# Shaping a nanobody against YfdD

The nanobody covers a surface near the N-terminus of YfdD, a UPF0223 protein from Bacilli, where an extended loop runs into a helix. Leucine, methionine and aromatic side chains lie there beside polar threonines.

Target sequence: MKENYNYPLDLSWSTTEMTEVLSFFNQVEKFYESKVEKEVFLESYNAFKKIVPSKMQEKQLGRDFELSSGYSLYHAVKEVKASGKRFVSADKA

Starting nanobody: QLQLVESGGGLVQAGGSMRLSCAASRNIADYVVGWHRQAPGKQRELVAKILGSFAAYADSVKGRFTISRDNTKNTVYLQMNSLKVEDTAVYYCAADPPYSPTRYWGQGTQVTVSS

The two are predicted to dock like this:
């Protein structure tokens, strides 16, 4: 269940950076729980990557997020990138 | 104008628990809210912060402190467990609106941990 999940967050991030990271993680949750628009999802991912450019840090955040939520950042990004559809969902993969 | 009021501080024995509250005068659901503390003779330090379901903690309190929020009450909490004498400080909440350099502070609440 997703109730009271405490997703990992870097203490050093600015308020703006936290807001952008949250926006991307909300897109990942929406991918699993309903559906996302591909362009909007990838735009939020690109903003997230500017804050977390290291693949190692991205993988660590993804592991922590998956432990908390059950949702995989890697899988969501991979599926959305590969899809030719405007709207993409984990349920339809 | 946003007003923040901390409460719940006091005296507690080492190993004990205490919950601090930070009540906001208006909706802060999209604000980043943090707990800071300042021990005598020390600089104020960020202890924990929260945005939505996302939380972060200083290494010195990980596993012992939990930040949470109740948006229906415009209140953010800090649950402090396994308290140590080193946790003695004045605790302040701070709230930052998104995309703004503005930060609002509460007046602070004293936490004293005795051995």
């Amino acid at each position: 269940m997703k109730e009271n999940y405490n997703y990992p967050l870097d203490l050093s991030w600015s308020t703006t950076e936290m807001t952008e990271v949250l926006s991307f993680f909300n897109q990942v949750e929406k991918f699993y729980e309903s559906k996302v628009e591909k362009e909007v999802f990838l735009e939020s991912y690109n903003a997230f990557k500017k804050i977390v450019p290291s693949k190692m840090q991205e993988k660590q955040l993804g592991r922590d997020f998956e432990l908390s939520s059950g949702y995989s950042l890697y899988h969501a990004v991979k599926e959305v990138k590969a899809s030719g559809k405007r709207f993409v969902s984990a349920d339809k993969a | 104008q946003l007003q923040l009021v901390e409460s719940g501080g006091g005296l507690v024995q080492a190993g004990g628990s205490m919950r601090l509250s930070c009540a906001a005068s208006r909706n802060i659901a999209d604000y980043v809210v943090g707990w800071h503390r300042q021990a005598p003779g020390k600089q104020r330090e960020l202890v924990a912060k929260i945005l939505g379901s996302f939380a972060a903690y200083a290494d010195s309190v990980k596993g012992r402190f939990t930040i949470s929020r109740d948006n229906t009450k415009n209140t953010v909490y800090l649950q402090m467990n396994s308290l140590k004498v080193e946790d003695t400080a004045v605790y302040y909440c701070a709230a930052d609106p998104p995309y703004s350099p503005t930060r609002y502070w509460g007046q602070g609440t004293q936490v004293t941990v005795s051995s």

All structures and binding effects here are a prediction model's plausible guesses, not measurements. Residues are numbered sequentially along each chain, not by an antibody scheme. Each round edits the baseline, the best design so far, and is compared with it.

## CDR2 along the target's loop

What does V32→A + S53→H do to the starting design? It is predicted to weaken binding. Before the edits, V32 in CDR1 rests on the target's T15 and M18, while S53 in CDR2 makes a backbone hydrogen bond with target Y7. The variant cannot be placed reliably, so its contacts are unknown.

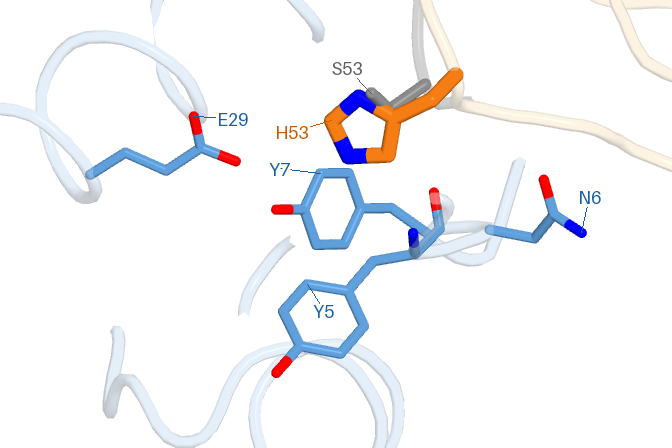
S53→H laid onto the earlier pose, with the old side chain gray, the new one orange, and target Y5, N6, Y7 and E29 blue. These views use one predicted model apiece and draw its polar contacts as dashes; only those that persist from model to model count as bonds in the text.

How does A56→Y + Y57→L fare? By the model, it is less likely to bind. Binder A56 sits against target L9 and L11, while Y57 only grazes target N6 and L11. A rigid tyrosine ring may fit poorly in alanine's place, but there is no dependable pose to confirm it.

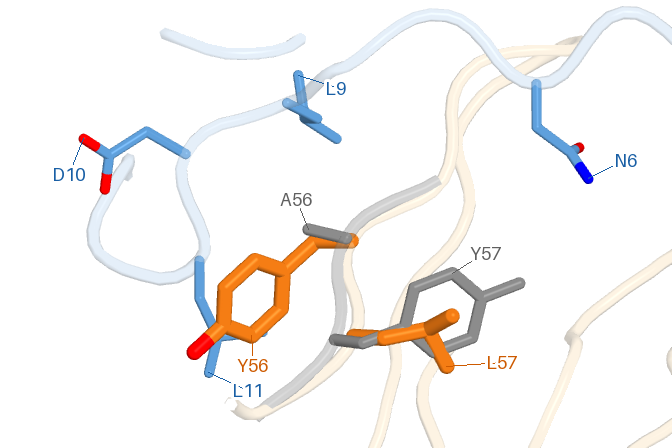
A56→Y + Y57→L laid onto the earlier pose, near target N6, L9 and L11.

What about A56→Y + A58→E? Predicted binding weakens again. Binder A58 lies at the fringe of target L11, a nonpolar neighbour with little to offer a charge, and the new contacts are uncertain. The repeated tyrosine is a suspect, though it is never tested alone.

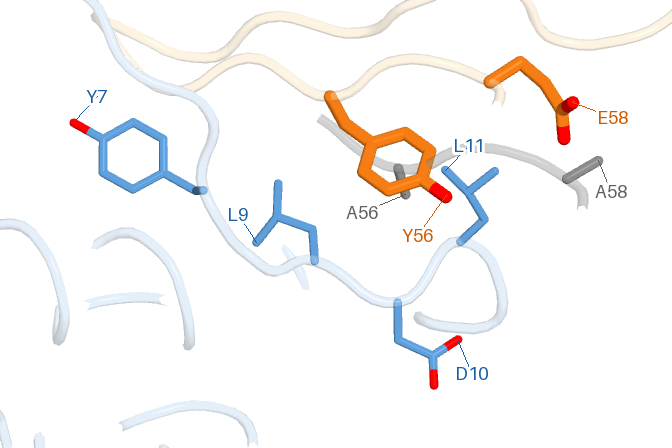
A56→Y + A58→E beside target L9, D10 and L11.

## Where the CDRs meet the helix

What follows from F54→Y + P97→L? The pair is predicted to strengthen binding and becomes the baseline. Binder F54 lies among target Y7, L9, L22 and F25; tyrosine keeps Y7 and L22 and adds a hydrogen bond to N26, suiting a hydrophobic patch with a polar rim.

Position 97 only brushes target T15 before and after, but its CDR3 neighbours shift. P98 settles onto target T15 and T16, while Y99 gains a backbone hydrogen bond to T16 and leaves T19. Removing a proline may let the loop reseat, so either edit could contribute.

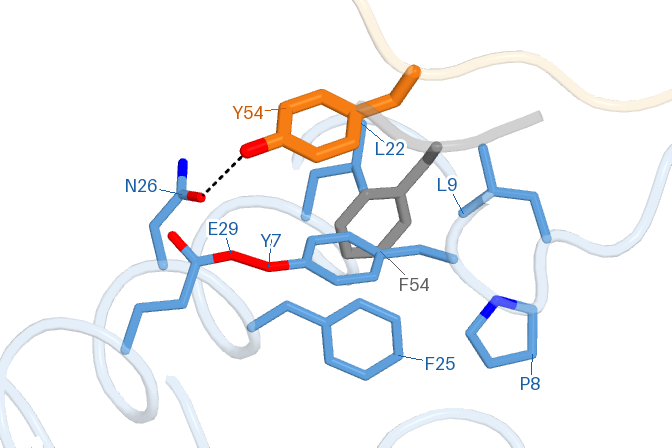
F54→Y among target Y7, L9, L22, F25 and N26.

Does L51→I + P98→S change the picture? The model makes it far less likely to bind. Binder L51 covers target M18, T19 and L22, and P98 covers T15, T16 and T19. Isoleucine branches closer to the backbone and serine lacks proline's rigid ring, so either might spoil the fit on the helix. No trustworthy pose emerges.

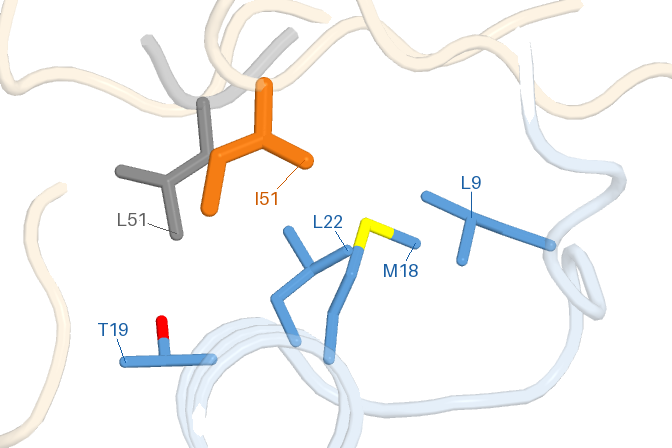
L51→I near target M18, T19 and L22.

How does the model judge I50→V + P98→T? It expects much weaker binding. Binder I50 hardly reaches target M18, whereas P98 lies directly on the helix threonines. The variant's placement is unclear, but another setback involving P98 suggests that its ring matters.

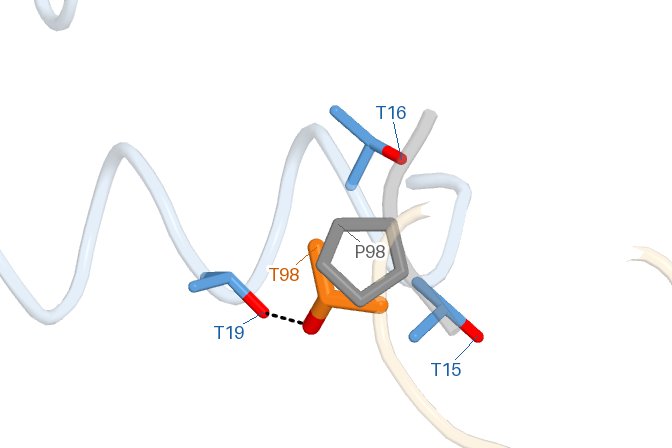
P98→T beside target T15, T16 and T19.

What comes of V32→L + Y57→F? Predicted binding is about the same, and the baseline stays. Leucine keeps valine's contact with target T15 but not M18, and binder P98 loses target T16. Position 57 remains peripheral, skimming target L11, so its hydroxyl appears dispensable.

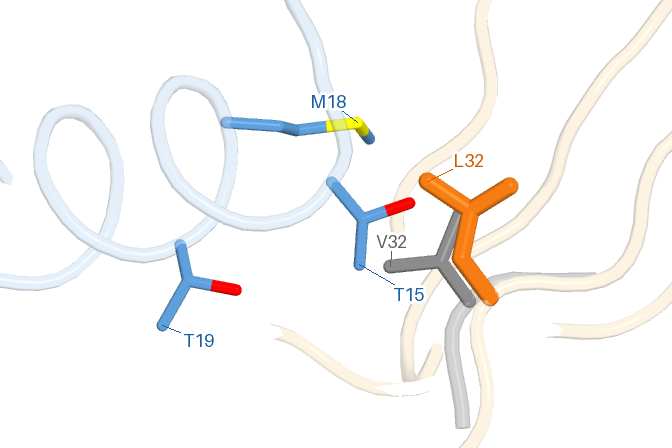
V32→L beside target T15, M18 and T19.

## Around the start of the helix

What happens with K49→F + P98→H? Binding becomes far less likely, by the model. Binder K49 hydrogen-bonds to the backbone of target L11 and W13 and leans on L11 and M18. Phenylalanine's side chain cannot donate such bonds, and histidine replaces the proline on the helix. With no reliable pose, the two effects cannot be separated.

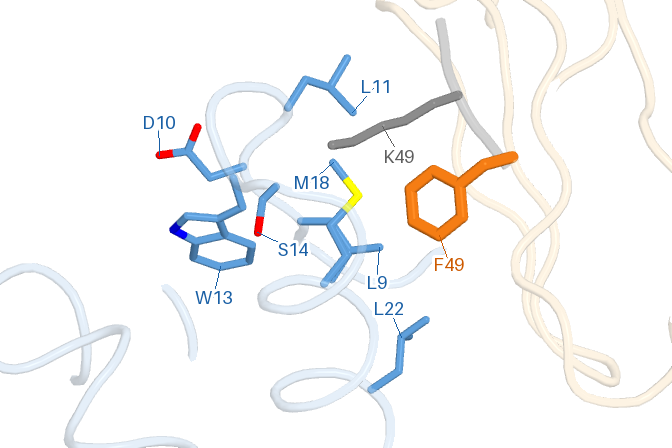
K49→F near target L11, W13 and M18.

Where does V32→E + A56→V lead? It leads to a large predicted loss of binding. Glutamate brings a charge where valine meets target T15 and M18, and the new valine adds branching where alanine meets target L9 and L11. Either could be costly, though the resulting contacts are unresolved.

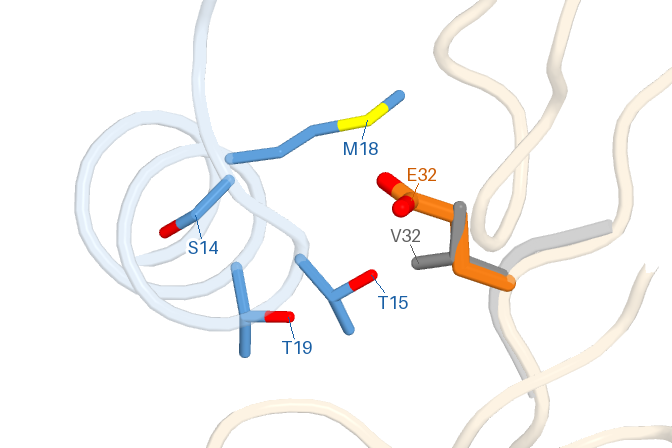
V32→E laid onto the earlier pose, near target T15 and M18.

And A56→M + D96→E? This pair is predicted to weaken binding sharply. Binder D96 hydrogen-bonds to target T15; glutamate keeps the charge but may overshoot that partner. Methionine also needs more room beside target L9 and L11. The model settles on no clear arrangement.

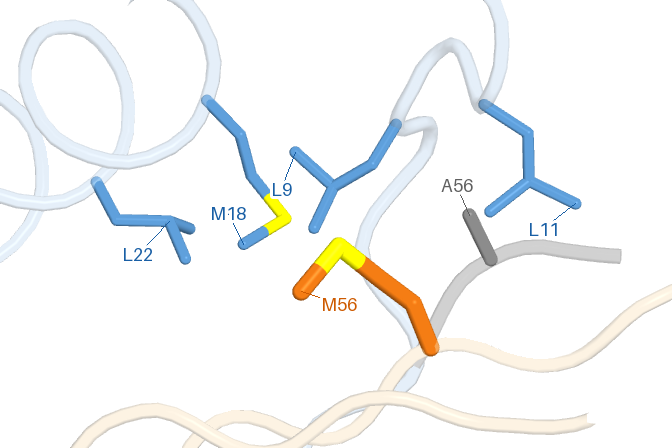
A56→M near target L9, L11 and M18.

What is the effect of S53→G + D96→G? The design is much less likely to bind, by the model. In this baseline S53 only skims target E3, so losing D96's bond to target T15 seems the likelier cause. The glycines could also loosen both loops, and the pose is uncertain.

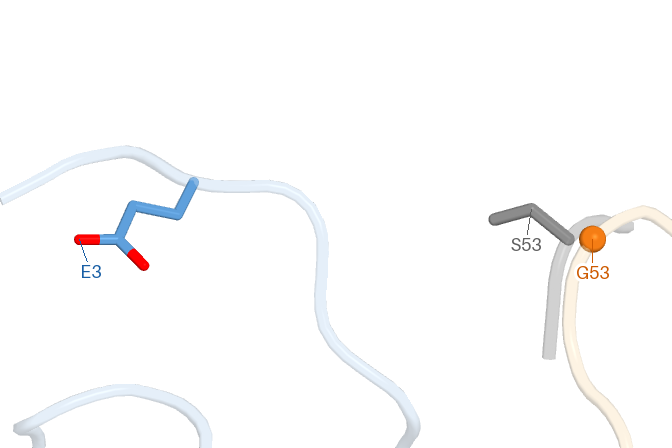
S53→G near target E3.

## The helix face and its edges

What does Y54→F + P98→T bring? It weakens predicted binding. Phenylalanine lacks the hydroxyl for bonding to target N26, and threonine again replaces the proline on target T15, T16 and T19. Without a credible pose, contacts cannot explain why this loss is milder than in the other P98 rounds.

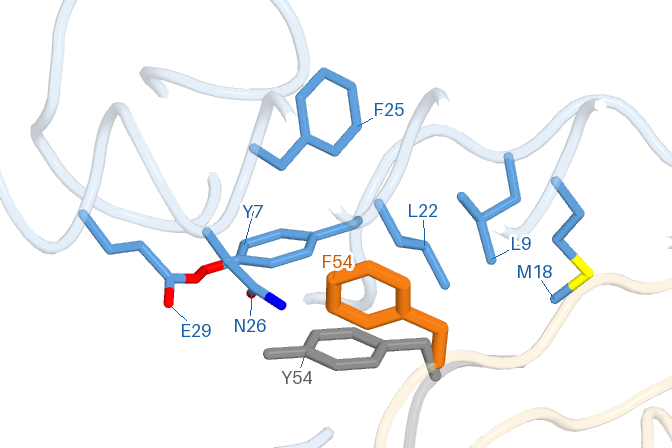
Y54→F laid onto the earlier pose, among target Y7, L22 and N26.

How does V32→G + G52→Y turn out? It is far more likely to bind, by the model, and both edits enter the baseline. Glycine gives up valine's hold on target T15 and M18, only just reaching T15. Position 52, previously without a steady partner, now lightly touches target L22.

The larger change is nearby. Binder K49 leaves target L11 and W13 to hydrogen-bond with T15 and lie against it, and binder L51 also reaches T15. Removing valine may make room for this arrangement, but neither edit is tested alone.

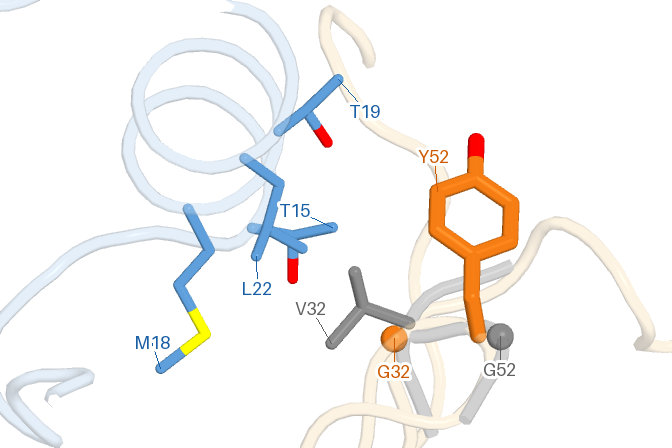
V32→G + G52→Y with target T15, M18, T19 and L22.

What do A55→G + T102→V do together? They are predicted to strengthen binding and are carried forward. Binder A55 brushes target Y5, Y7 and L9, glycine brushes only L9, and position 102 has no lasting contact in either form. Binder L51 loses target T15. These contacts do not explain the gain.

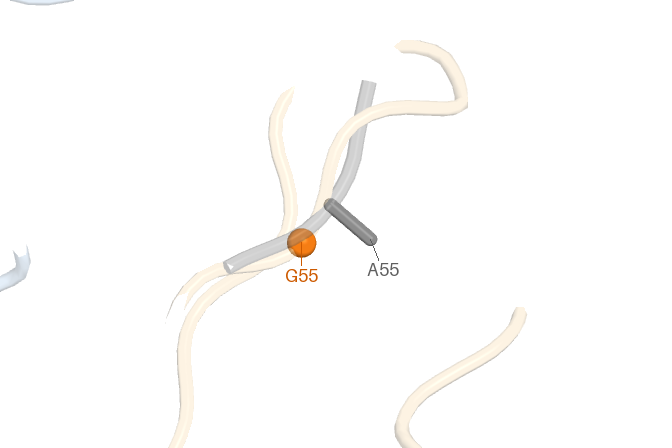
A55→G, with no target residue close enough to be drawn.

## The hydrophobic patch and its neighbours

How does A56→L + Y99→F compare? It is about as likely to bind, by the model, and is not kept. Leucine retains target L9 and L11 and reaches M18, so position 56 can accept a larger side chain here. Phenylalanine keeps the contacts with target T16 and still lies against E20, but loses the hydrogen bond to it. Binder L51 also slips off target T19 and L22, so gains and losses may cancel.

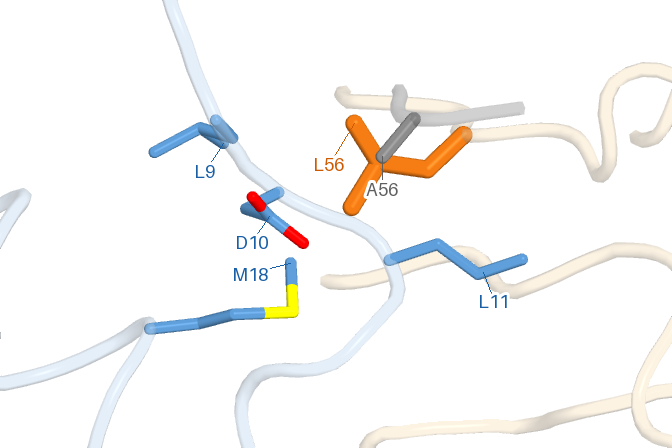
A56→L against target L9, L11 and M18.

What about Y54→V + D96→Y? Predicted binding falls steeply. Binder Y54 now spans target Y7, L9 and L22, a reach that valine may lack, and a bulky ring replaces the aspartate bonded to target T15. Both are plausible causes, but the variant has no dependable placement.

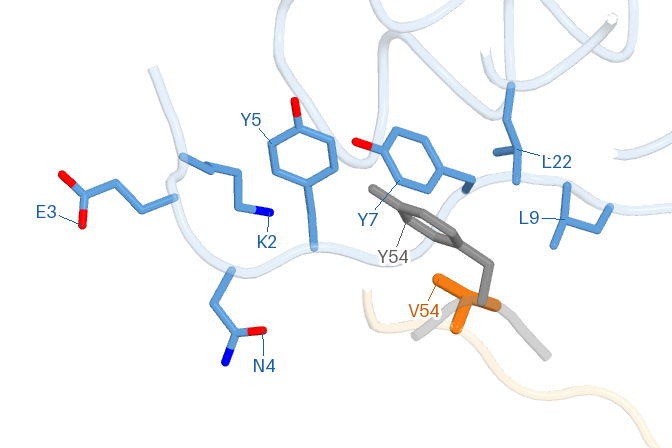
Y54→V near target Y7, L9 and L22.

What results from Y54→L + L97→F? Predicted binding holds roughly level, leaving the baseline in place. Leucine covers target Y7, L9 and L22 as tyrosine does, suggesting that a ring is optional, and position 97 still only grazes target T15. Binder Y52 gains target M1 and E3, and the S53 backbone bonds to E3, while L51 loses target T19.

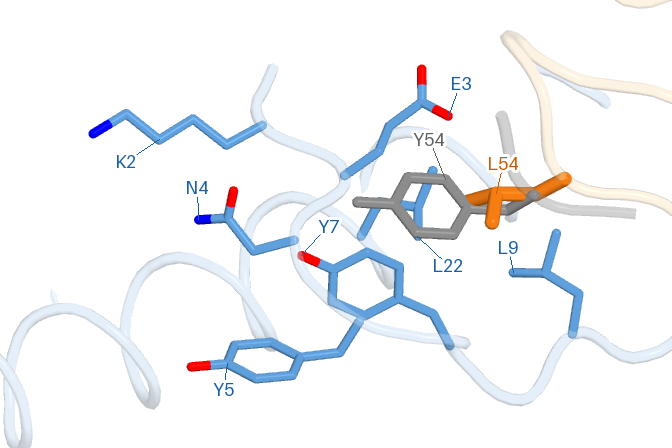
Y54→L near target E3, Y7, L9 and L22.

How does G32→T + S53→R play out? It is predicted to weaken binding greatly. Threonine hydrogen-bonds to target T15, which glycine scarcely touches, and arginine reaches target Y5 where serine has no regular partner. However, binder K49 leaves T15 and returns to target L11 and W13, and binder Y99 no longer rests against E20. Threonine may displace lysine from a more useful contact, though arginine could share the blame.

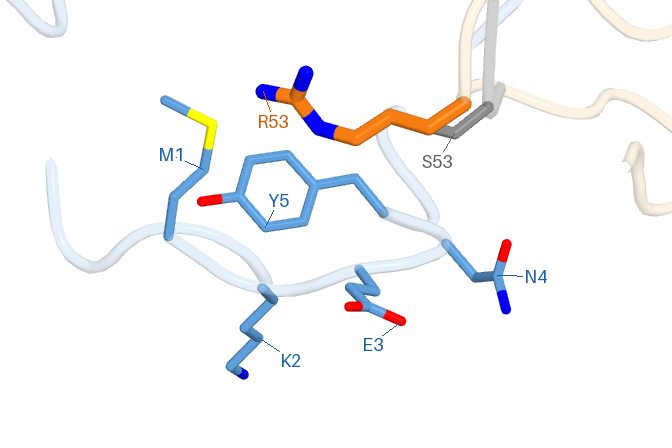
S53→R near target E3, N4 and Y5.

## The whole interface

The best design carries V32→G + G52→Y + F54→Y + A55→G + P97→L + T102→V. By the model, it is far more likely to bind than the start, and its interface is predicted with confidence.

Final nanobody: QLQLVESGGGLVQAGGSMRLSCAASRNIADYGVGWHRQAPGKQRELVAKILYSYGAYADSVKGRFTISRDNTKNTVYLQMNSLKVEDTAVYYCAADLPYSPVRYWGQGTQVTVSS

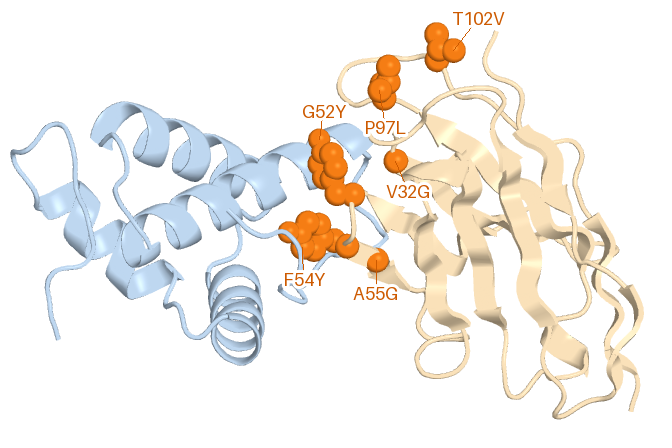
The final complex, with the target pale blue, the binder pale orange, and side chains that differ from the start as orange spheres.

The predictions favor nonpolar cover over the target's loop and helix: binder L46 on L11, A56 on L9 and L11, L51 on M18, T19 and L22, and Y52 on L22. Position 54 suits a sizeable hydrophobic side chain, such as tyrosine or leucine, across target Y7, L9 and L22. Position 56 accepts alanine or leucine.

Along the helix, they favor binder K49 and D96 both hydrogen-bonding to target T15, with glycine at 32 apparently leaving room. Binder P98 supplies a rigid ring against target T15 and T19, and an aromatic residue at 99 covers T16 and E20.

Because the edits come in pairs, the warnings are tentative. The predictions argue against replacing binder K49, L51, S53, D96 or P98, against glutamate or threonine at 32, against valine at 54, and against tyrosine, valine or methionine at 56.